Q: The target is the FDX-ACB domain of the phenylalanine--tRNA ligase beta subunit from Thiobacillus denitrificans.

Target sequence: SRFPQVRRDLAFVLDAGLAAGDLLAALREAAPASIRAIEVFDDYRGKGVDQNQKSLAIRVVMQDTERTLTDRDVDEAVQKLVDAAARRCSATLR

Starting nanobody, numbered sequentially along its chain: QVQLQESGGGLVQPGSSLRLSCAASGFNFALYYMAWVRQAPGKGPEWVSSIGYSGKDKWYATSVKGRFSISRDNPSKTLYLQMNSLRPEDSAVYYCARAQGVDYRGELDYRGQGTQVTVSS

Computed backbone of the complex, before any changes:
């Protein structure tokens, strides 16, 4: 039987000149097996974000084929994405 | 096991201030937007304020803007709400809540047991 999917939305602040695809590639490369999809669903520039930067909203869908994911599982997977975003793209959580 | 424990409520006169605290455990606090929601007797829940991961971005309901200030301390896993110039209509149970997404008024997946704030002359 299928186990439940878990969705986490994340917002990253990064250089306005960096393409969303470059961030997605970095995240996908770092993603553990439990991450099934990563998509950009919003691109924000304006109040609260520096003029040279933008905020990208990312939807992450996770699922394990053998068990229900715990909050710890989710947080560990998300931390890998956060670390990769910082290392590869100088992108930080908003 | 996610736990959120609010404190700091009480009975105060109009014009008074209170500072609410919320101790979080069982999850990586820094990876979540957090929010305060309040519920007065016989009414539905009302979003009060939200705060982003780092504490830099903050949002407020129109009814509390300029009087309330949200903050967080990630090392101590604590969320705060400073409430100034309290009015009788601020009387409610105040809940600390964890946000599932990045919509500052969006889905809240856990909340605590709440702390009572009563503003009366």
């Amino acid at each position: 039987s299928r186990f439940p999917q878990v969705r986490r939305d994340l917002a990253f602040v990064l250089d306005a000149g960096l393409a969303a695809g470059d961030l997605l590639a970095a995240l996908r490369e770092a993603a553990p097996a439990s991450i099934r999809a990563i998509e950009v669903f919003d691109d924000y520039r304006g109040k609260g974000v520096d003029q040279n930067q933008k905020s990208l909203a990312i939807r992450v869908v996770m699922q394990d084929t053998e068990r229900t994911l715990t909050d710890r599982d989710v947080d560990e997977a998300v931390q890998k994405l956060v670390d990769a975003a910082a290392r590869r793209c100088s992108a930080t959580l908003r | 096991q996610v736990q959120l424990q609010e404190s700091g409520g009480g009975l105060v006169q109009p014009g008074s201030s209170l500072r609410l605290s919320c101790a979080a455990s069982g999850f990586n606090f820094a990876l979540y937007y957090m929010a305060w929601v309040r519920q007065a007797p016989g009414k539905g829940p009302e979003w009060v304020s939200s705060i982003g991961y780092s504490g830099k971005d903050k949002w407020y309901a129109t009814s509390v803007k300029g009087r309330f200030s949200i903050s967080r301390d990630n090392p101590s896993k604590t969320l705060y709400l400073q409430m100034n110039s309290l009015r009788p209509e601020d009387s409610a149970v105040y809940y600390c809540a964890r946000a599932q997404g990045v919509d500052y008024r969006g889905e809240l997946d856990y909340r605590g047991q709440g702390t009572q704030v009563t503003v009366s002359s």

A: All structures and outcomes here are computational predictions, and none has been confirmed by experiment.

Q: What does L31H+R98L do to the starting design?

A: It gives a large predicted loss. The binder's Leu31, in CDR1, rests against the target's helical Asp75 and Val78 and hydrogen-bonds through its backbone to target Arg8, while Arg98 in CDR3 only grazes target Asp71. The mutant cannot be placed reliably, and the loss cannot be assigned to either mutation.

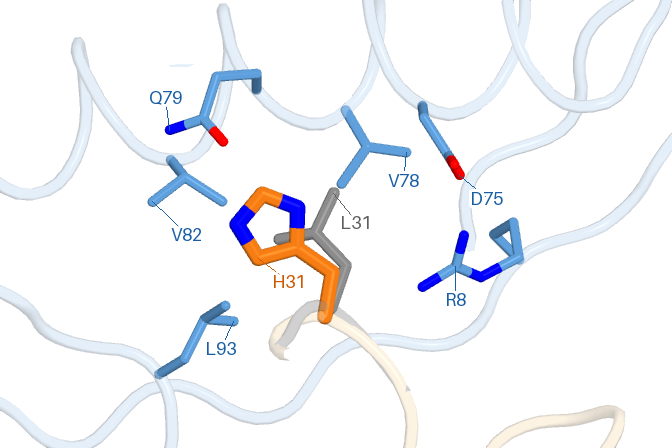
L31H laid onto the earlier pose near target Arg8, Asp75 and Val78, with the old side chain gray, the new one orange and target residues blue. Only one of the repeated predictions is pictured each time, with dashes for its possible hydrogen bonds; the discussion ignores those that don't recur across predictions.

Q: What about L31F+Y53D?

A: This is computed to be strongly unfavorable. The binder's Tyr53, in CDR2, lies against target Leu93 and Arg94. Replacing its ring with a short acid could cost packing, and phenylalanine could crowd position 31, but there is no dependable pose to distinguish these explanations.

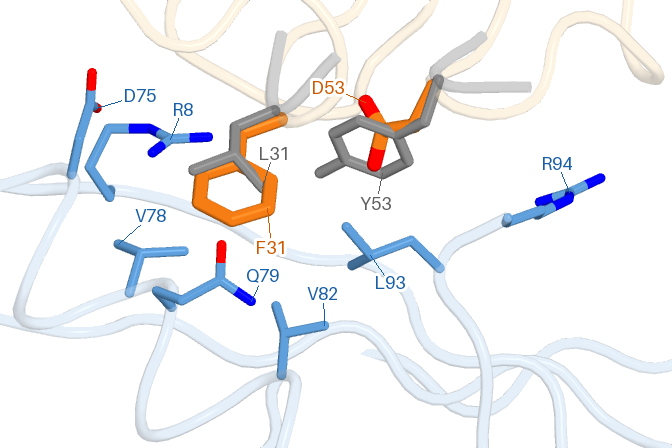
L31F+Y53D, with target residues including Asp75, Val78, Leu93 and Arg94.

Q: How does Y32H fare?

A: It is predicted to be neutral, so the starting design remains the incumbent. Tyr32 in CDR1 hydrogen-bonds to target Arg8 and Asp75 and leans on Arg8. Histidine keeps only the bond to Arg8, suggesting that the other contacts are dispensable.

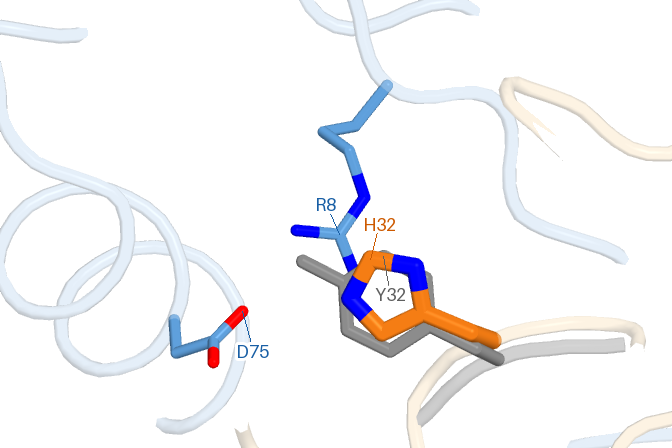
Y32H beside target Arg8 and Asp75.

Q: And L31N by itself?

A: That is a predicted loss, with no trustworthy placement of the binder. Asparagine is close to leucine in size but polar, so it probably suits the nonpolar surface of target Val78 less well.

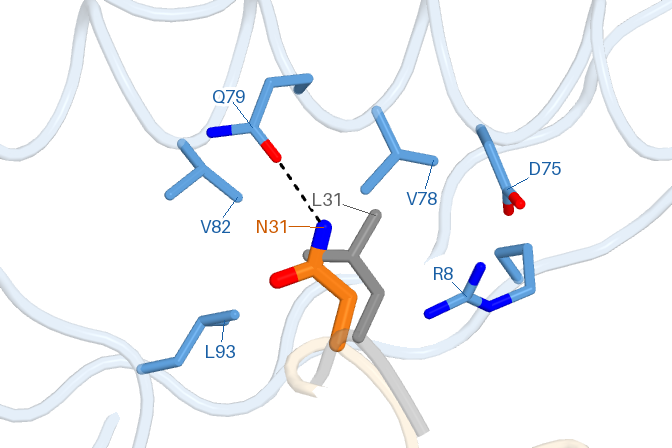
L31N near target Arg8, Asp75 and Val78.

Q: What happens with L31R?

A: The predicted loss is large, and the pose is again uncertain. A long, charged side chain is presumably a poor substitute for leucine's compact hydrocarbon against the target helix, even with the acidic Asp75 nearby.

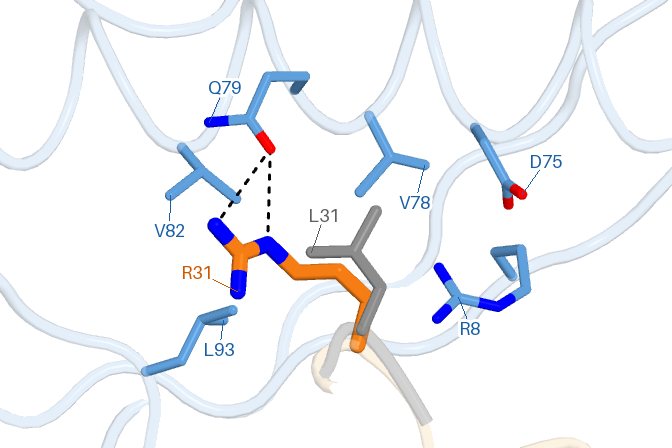
L31R near target Arg8, Asp75 and Val78.

Q: What does A99S do in CDR3?

A: It is computed to be favorable, and this design becomes the incumbent. Neither alanine nor serine makes lasting contact with the target, but the binder's Tyr53 gains a hydrogen bond to the backbone of target Ala11. The effect may be indirect, perhaps through the loop's shape.

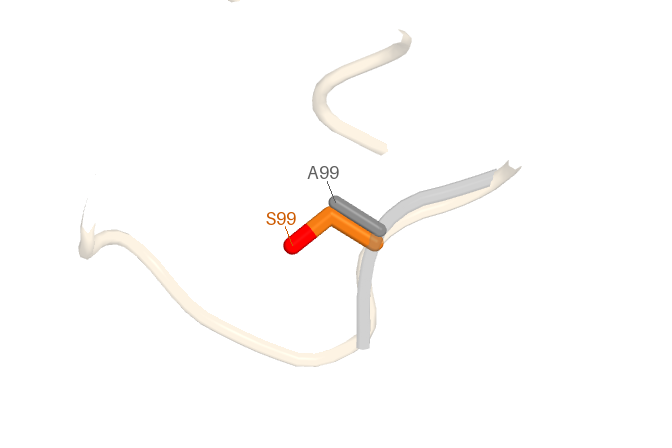
A99S, with no target residue close enough to be drawn.

Q: With Ser99 carried forward, how does S54N compare?

A: The prediction is essentially unchanged, and the incumbent stays. Ser54 in CDR2 brushes target Arg94, and asparagine brushes both Leu93 and Arg94. Elsewhere, the binder's Asn28 loses a hydrogen bond to target Gln79 at no evident cost.

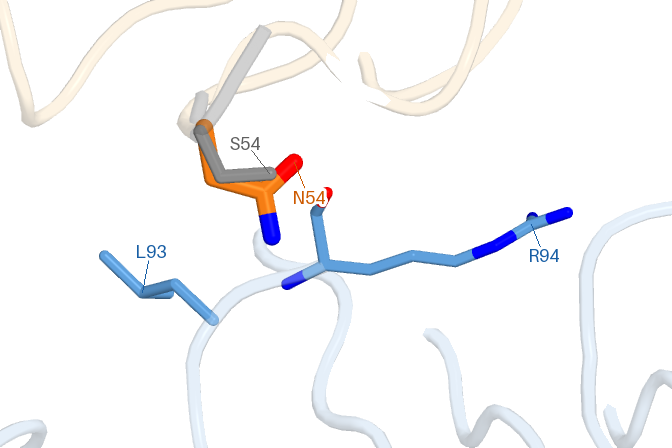
S54N beside target Leu93 and Arg94.

Q: And Y33S+G101F?

A: The pair is computed to be neutral and is not kept. In CDR1, serine gives up Tyr33's faint contact with target Ala11 and Arg94. In CDR3, Gly101 hardly reaches target Asp9, whereas phenylalanine covers Asp9, Leu10, Ala11, Phe41 and Ala57. However, the binder's Val102 comes off Asp9 and Leu10, and its Arg98 loses a salt bridge to target Asp71, so the changes may cancel.

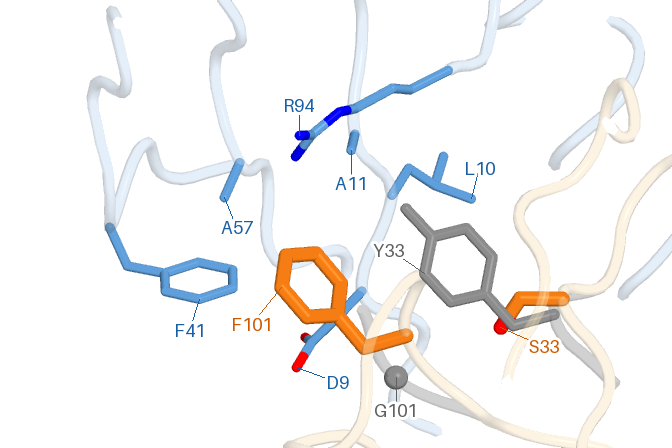
Y33S+G101F with target Asp9, Leu10, Ala11, Phe41, Ala57 and Arg94.

Q: What comes of V102G?

A: It is computed to be unfavorable. The binder's Val102 sits on the target strand at Asp9, Leu10 and Ala11, while glycine only skims Asp9. The binder's Leu31 and Tyr53 also lose their hydrogen bonds to target Arg8 and Ala11. New contacts from Tyr53 and Ser54 apparently fail to compensate.

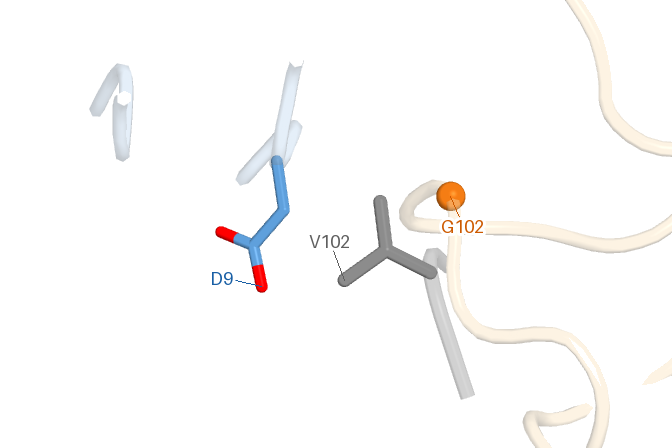
V102G near target Asp9, with the old binder laid onto the new pose.

Q: How about Q100V?

A: It brings a large predicted gain and joins A99S in the incumbent. This CDR3 position keeps its backbone-to-backbone hydrogen bond with target Asp9, and valine adds packing against target Arg8. Valine's preference for extended backbones may suit pairing with a strand, though the benefit could also come from removing glutamine.

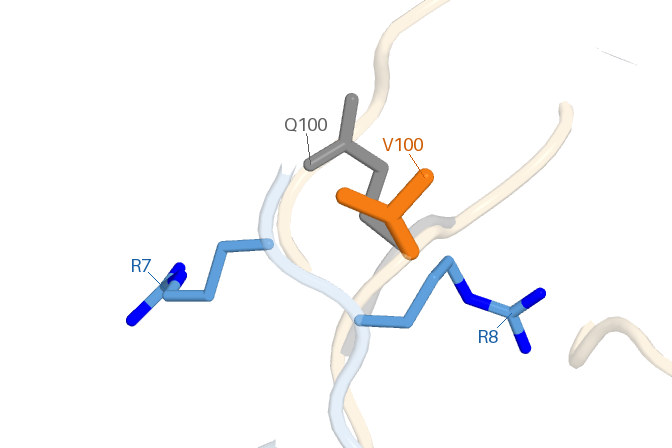
Q100V beside target Arg7 and Arg8.

Q: What does S54T+Y104P do?

A: The pair is computed to be favorable, and both mutations are carried forward. The binder's Ser54, which by now hydrogen-bonds to the backbone of target Arg94, becomes a threonine that only grazes Leu93 and Arg94. Position 104 in CDR3 has no stable target contact before or after. Proline might stiffen the loop, but the contacts do not explain the gain, and neither mutation can take sole credit.

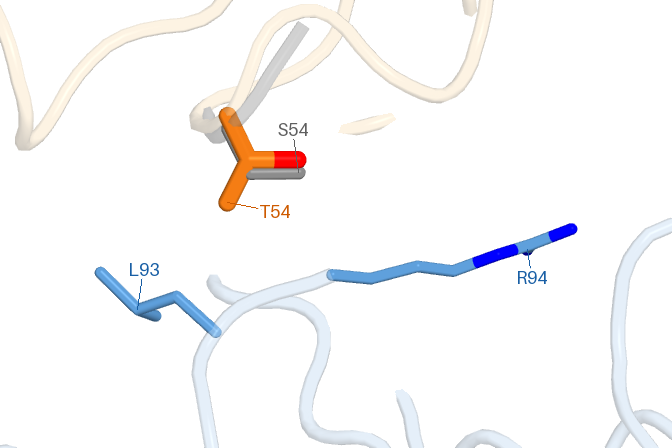
S54T beside target Leu93 and Arg94.

Q: How does Y53L compare with this incumbent?

A: It is a predicted loss. Leucine still lies against target Leu93 and Arg94, but lacks tyrosine's packing on target Ala11 and the hydrogen bond to that backbone. The ring and hydroxyl seem useful for spanning both patches.

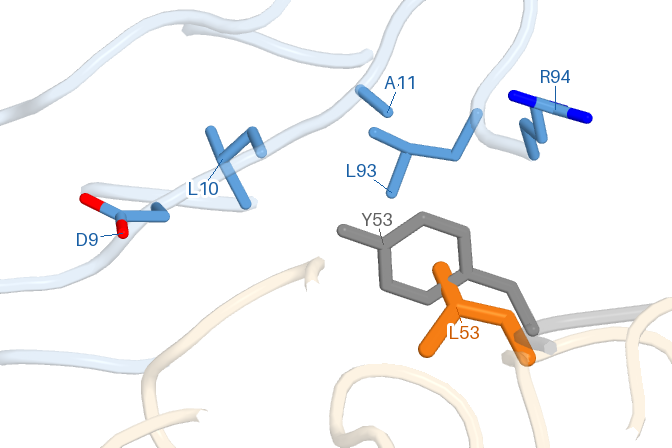
Y53L with target Asp9, Leu10, Ala11, Leu93 and Arg94.

Q: And A30Y?

A: The computed effect is neutral, so alanine stays. Ala30 in CDR1 scarcely meets target Leu93, while tyrosine rests on and hydrogen-bonds to Gln79 in the target helix. Added contact need not improve a design.

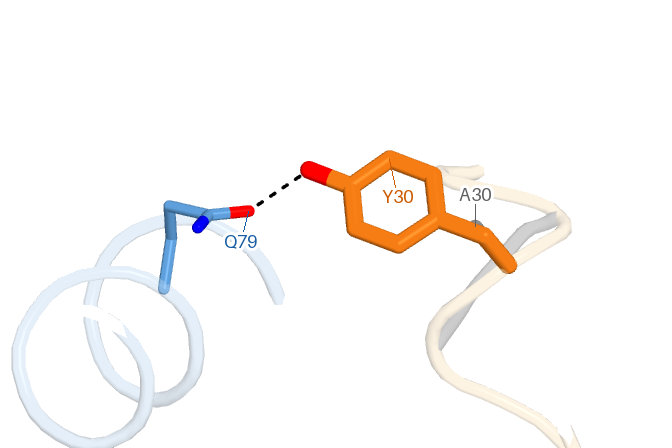
A30Y beside target Gln79.

Q: What happens with V102W?

A: It is computed to be strongly unfavorable. Tryptophan keeps valine's contacts with target Asp9 and Ala11, leaves Leu10, and reaches Phe41, Asp42 and Ala57. The binder's Tyr53 also picks up contacts with Asp9 and Leu10. Despite the wider reach, the bulky ring may disturb how CDR3 meets the strand.

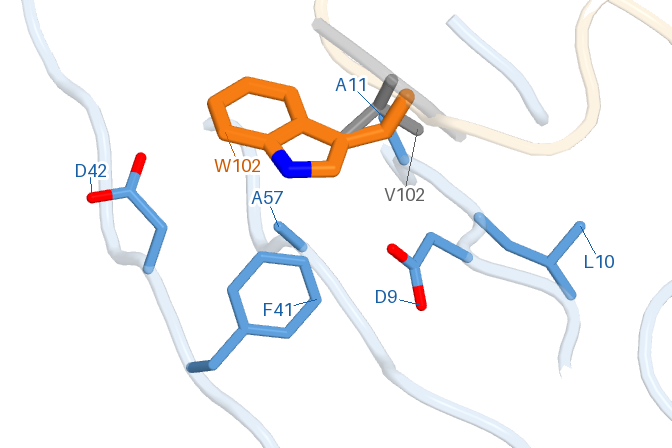
V102W with target Asp9, Leu10, Ala11, Phe41, Asp42 and Ala57.

Q: What about F27K+Y53V?

A: A large predicted loss follows, with no reliable pose. Valine cannot supply Tyr53's hydrogen bond to target Ala11. The binder's Phe27 only brushes target Asp75, but may support the shape of CDR1 in a way lysine cannot. Either mutation or both could be responsible.

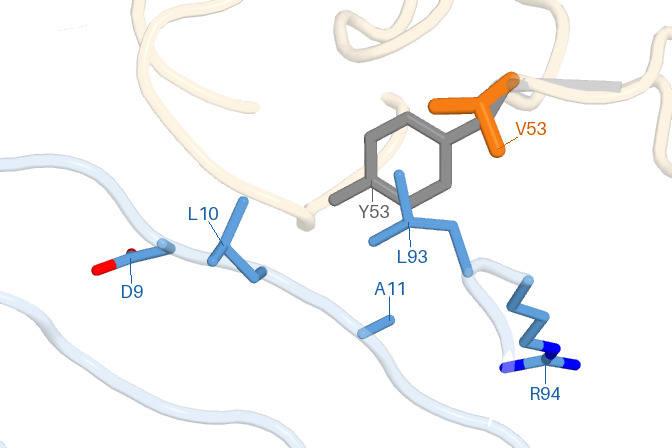
Y53V laid onto the earlier pose near target Ala11, Leu93 and Arg94.

Q: How does V100R fare?

A: It is predicted to be neutral, and valine is retained. Arginine keeps the backbone pairing with target Asp9 and trades packing on target Arg8 for hydrogen bonds to Arg8 and the backbone of Arg7. Polar contacts seem able to stand in for valine's packing.

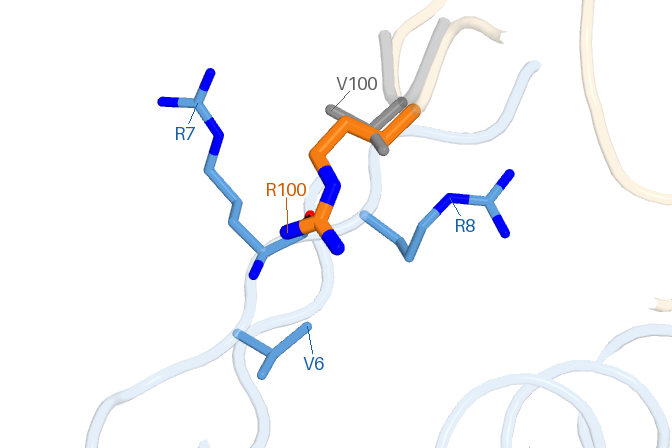
V100R beside target Val6, Arg7 and Arg8.

Q: And V102F?

A: This is a large predicted loss. Phenylalanine keeps valine's contacts and adds target Phe41 and Ala57. Meanwhile, the binder's Tyr53 loses its hold on target Ala11, and its Val100 exchanges packing on target Arg8 for a backbone hydrogen bond. As with tryptophan, an aromatic ring appears too bulky here.

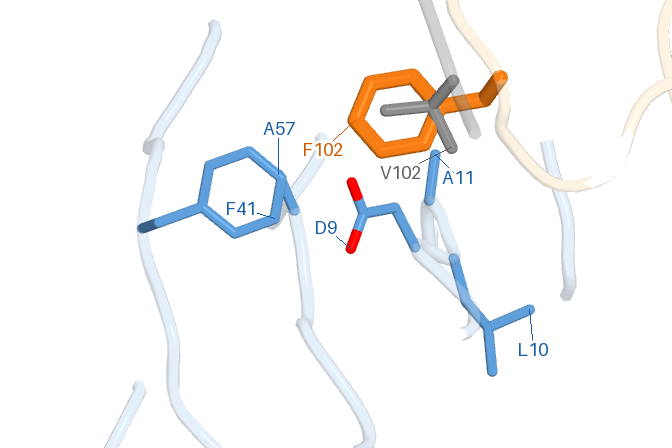
V102F with target Asp9, Leu10, Ala11, Phe41 and Ala57.

Q: What does V100G+V102I do?

A: It is computed to be neutral, leaving the incumbent in place. Glycine keeps the backbone bond to target Asp9 and replaces packing on Arg8 with a hydrogen bond. Isoleucine holds valine's strand contacts and extends to target Phe41 and Ala57. The binder loses Tyr53's packing on target Ala11 and Glu107's salt bridge to target Arg7. Each mutation may be tolerated, or their effects may offset.

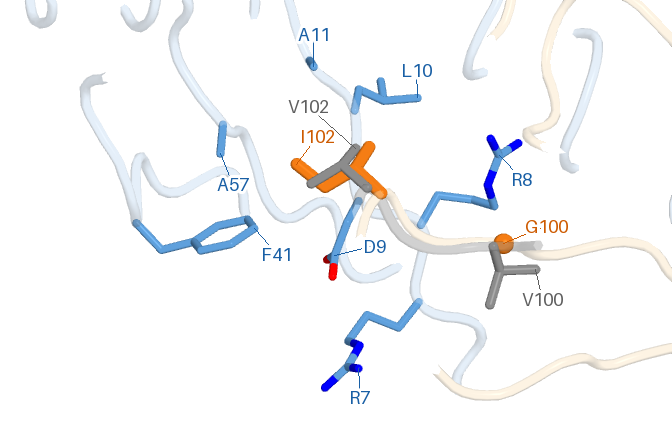
V100G+V102I with target Arg7 through Ala11, Phe41 and Ala57.

Q: Which design is best overall?

A: The one carrying S54T+A99S+Q100V+Y104P, a large predicted gain over the start, with a confidently modelled interface.

Its sequence: QVQLQESGGGLVQPGSSLRLSCAASGFNFALYYMAWVRQAPGKGPEWVSSIGYTGKDKWYATSVKGRFSISRDNPSKTLYLQMNSLRPEDSAVYYCARSVGVDPRGELDYRGQGTQVTVSS

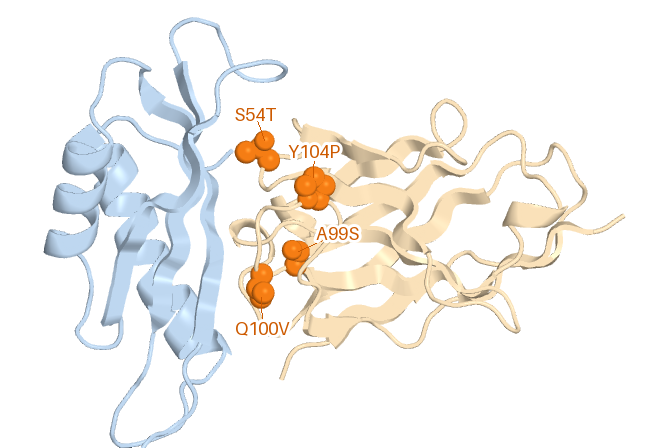
The final complex, with the target pale blue, the binder pale orange and side chains that differ from the start as orange spheres.

Q: What does this target want from a binder?

A: The predictions favor a binder that engages the target's Arg7 to Ala11 strand, the helix around Asp75 and Val78, and the terminal Leu93 and Arg94. On the binder, that means leucine at 31 against the helix, tyrosine at 53 bridging strand and terminus, and a compact aliphatic side chain such as valine at 102. Position 100 pairs with the strand through its backbone, with valine favored over glutamine and arginine doing about as well as valine. Ser99 and the combination of Thr54 and Pro104 are also favored, despite little direct contact.

Around this core, the binder's Asn28 and Tyr32 hydrogen-bond to target Asp75, though histidine is tolerated at 32. Its Asp57, Arg98 and Glu107 form modelled salt bridges with target Arg94, Asp71 and Arg7, whose individual value is untested.

The predictions disfavor asparagine or arginine at 31, giving up the tyrosine at 53, and either glycine or a large aromatic at 102.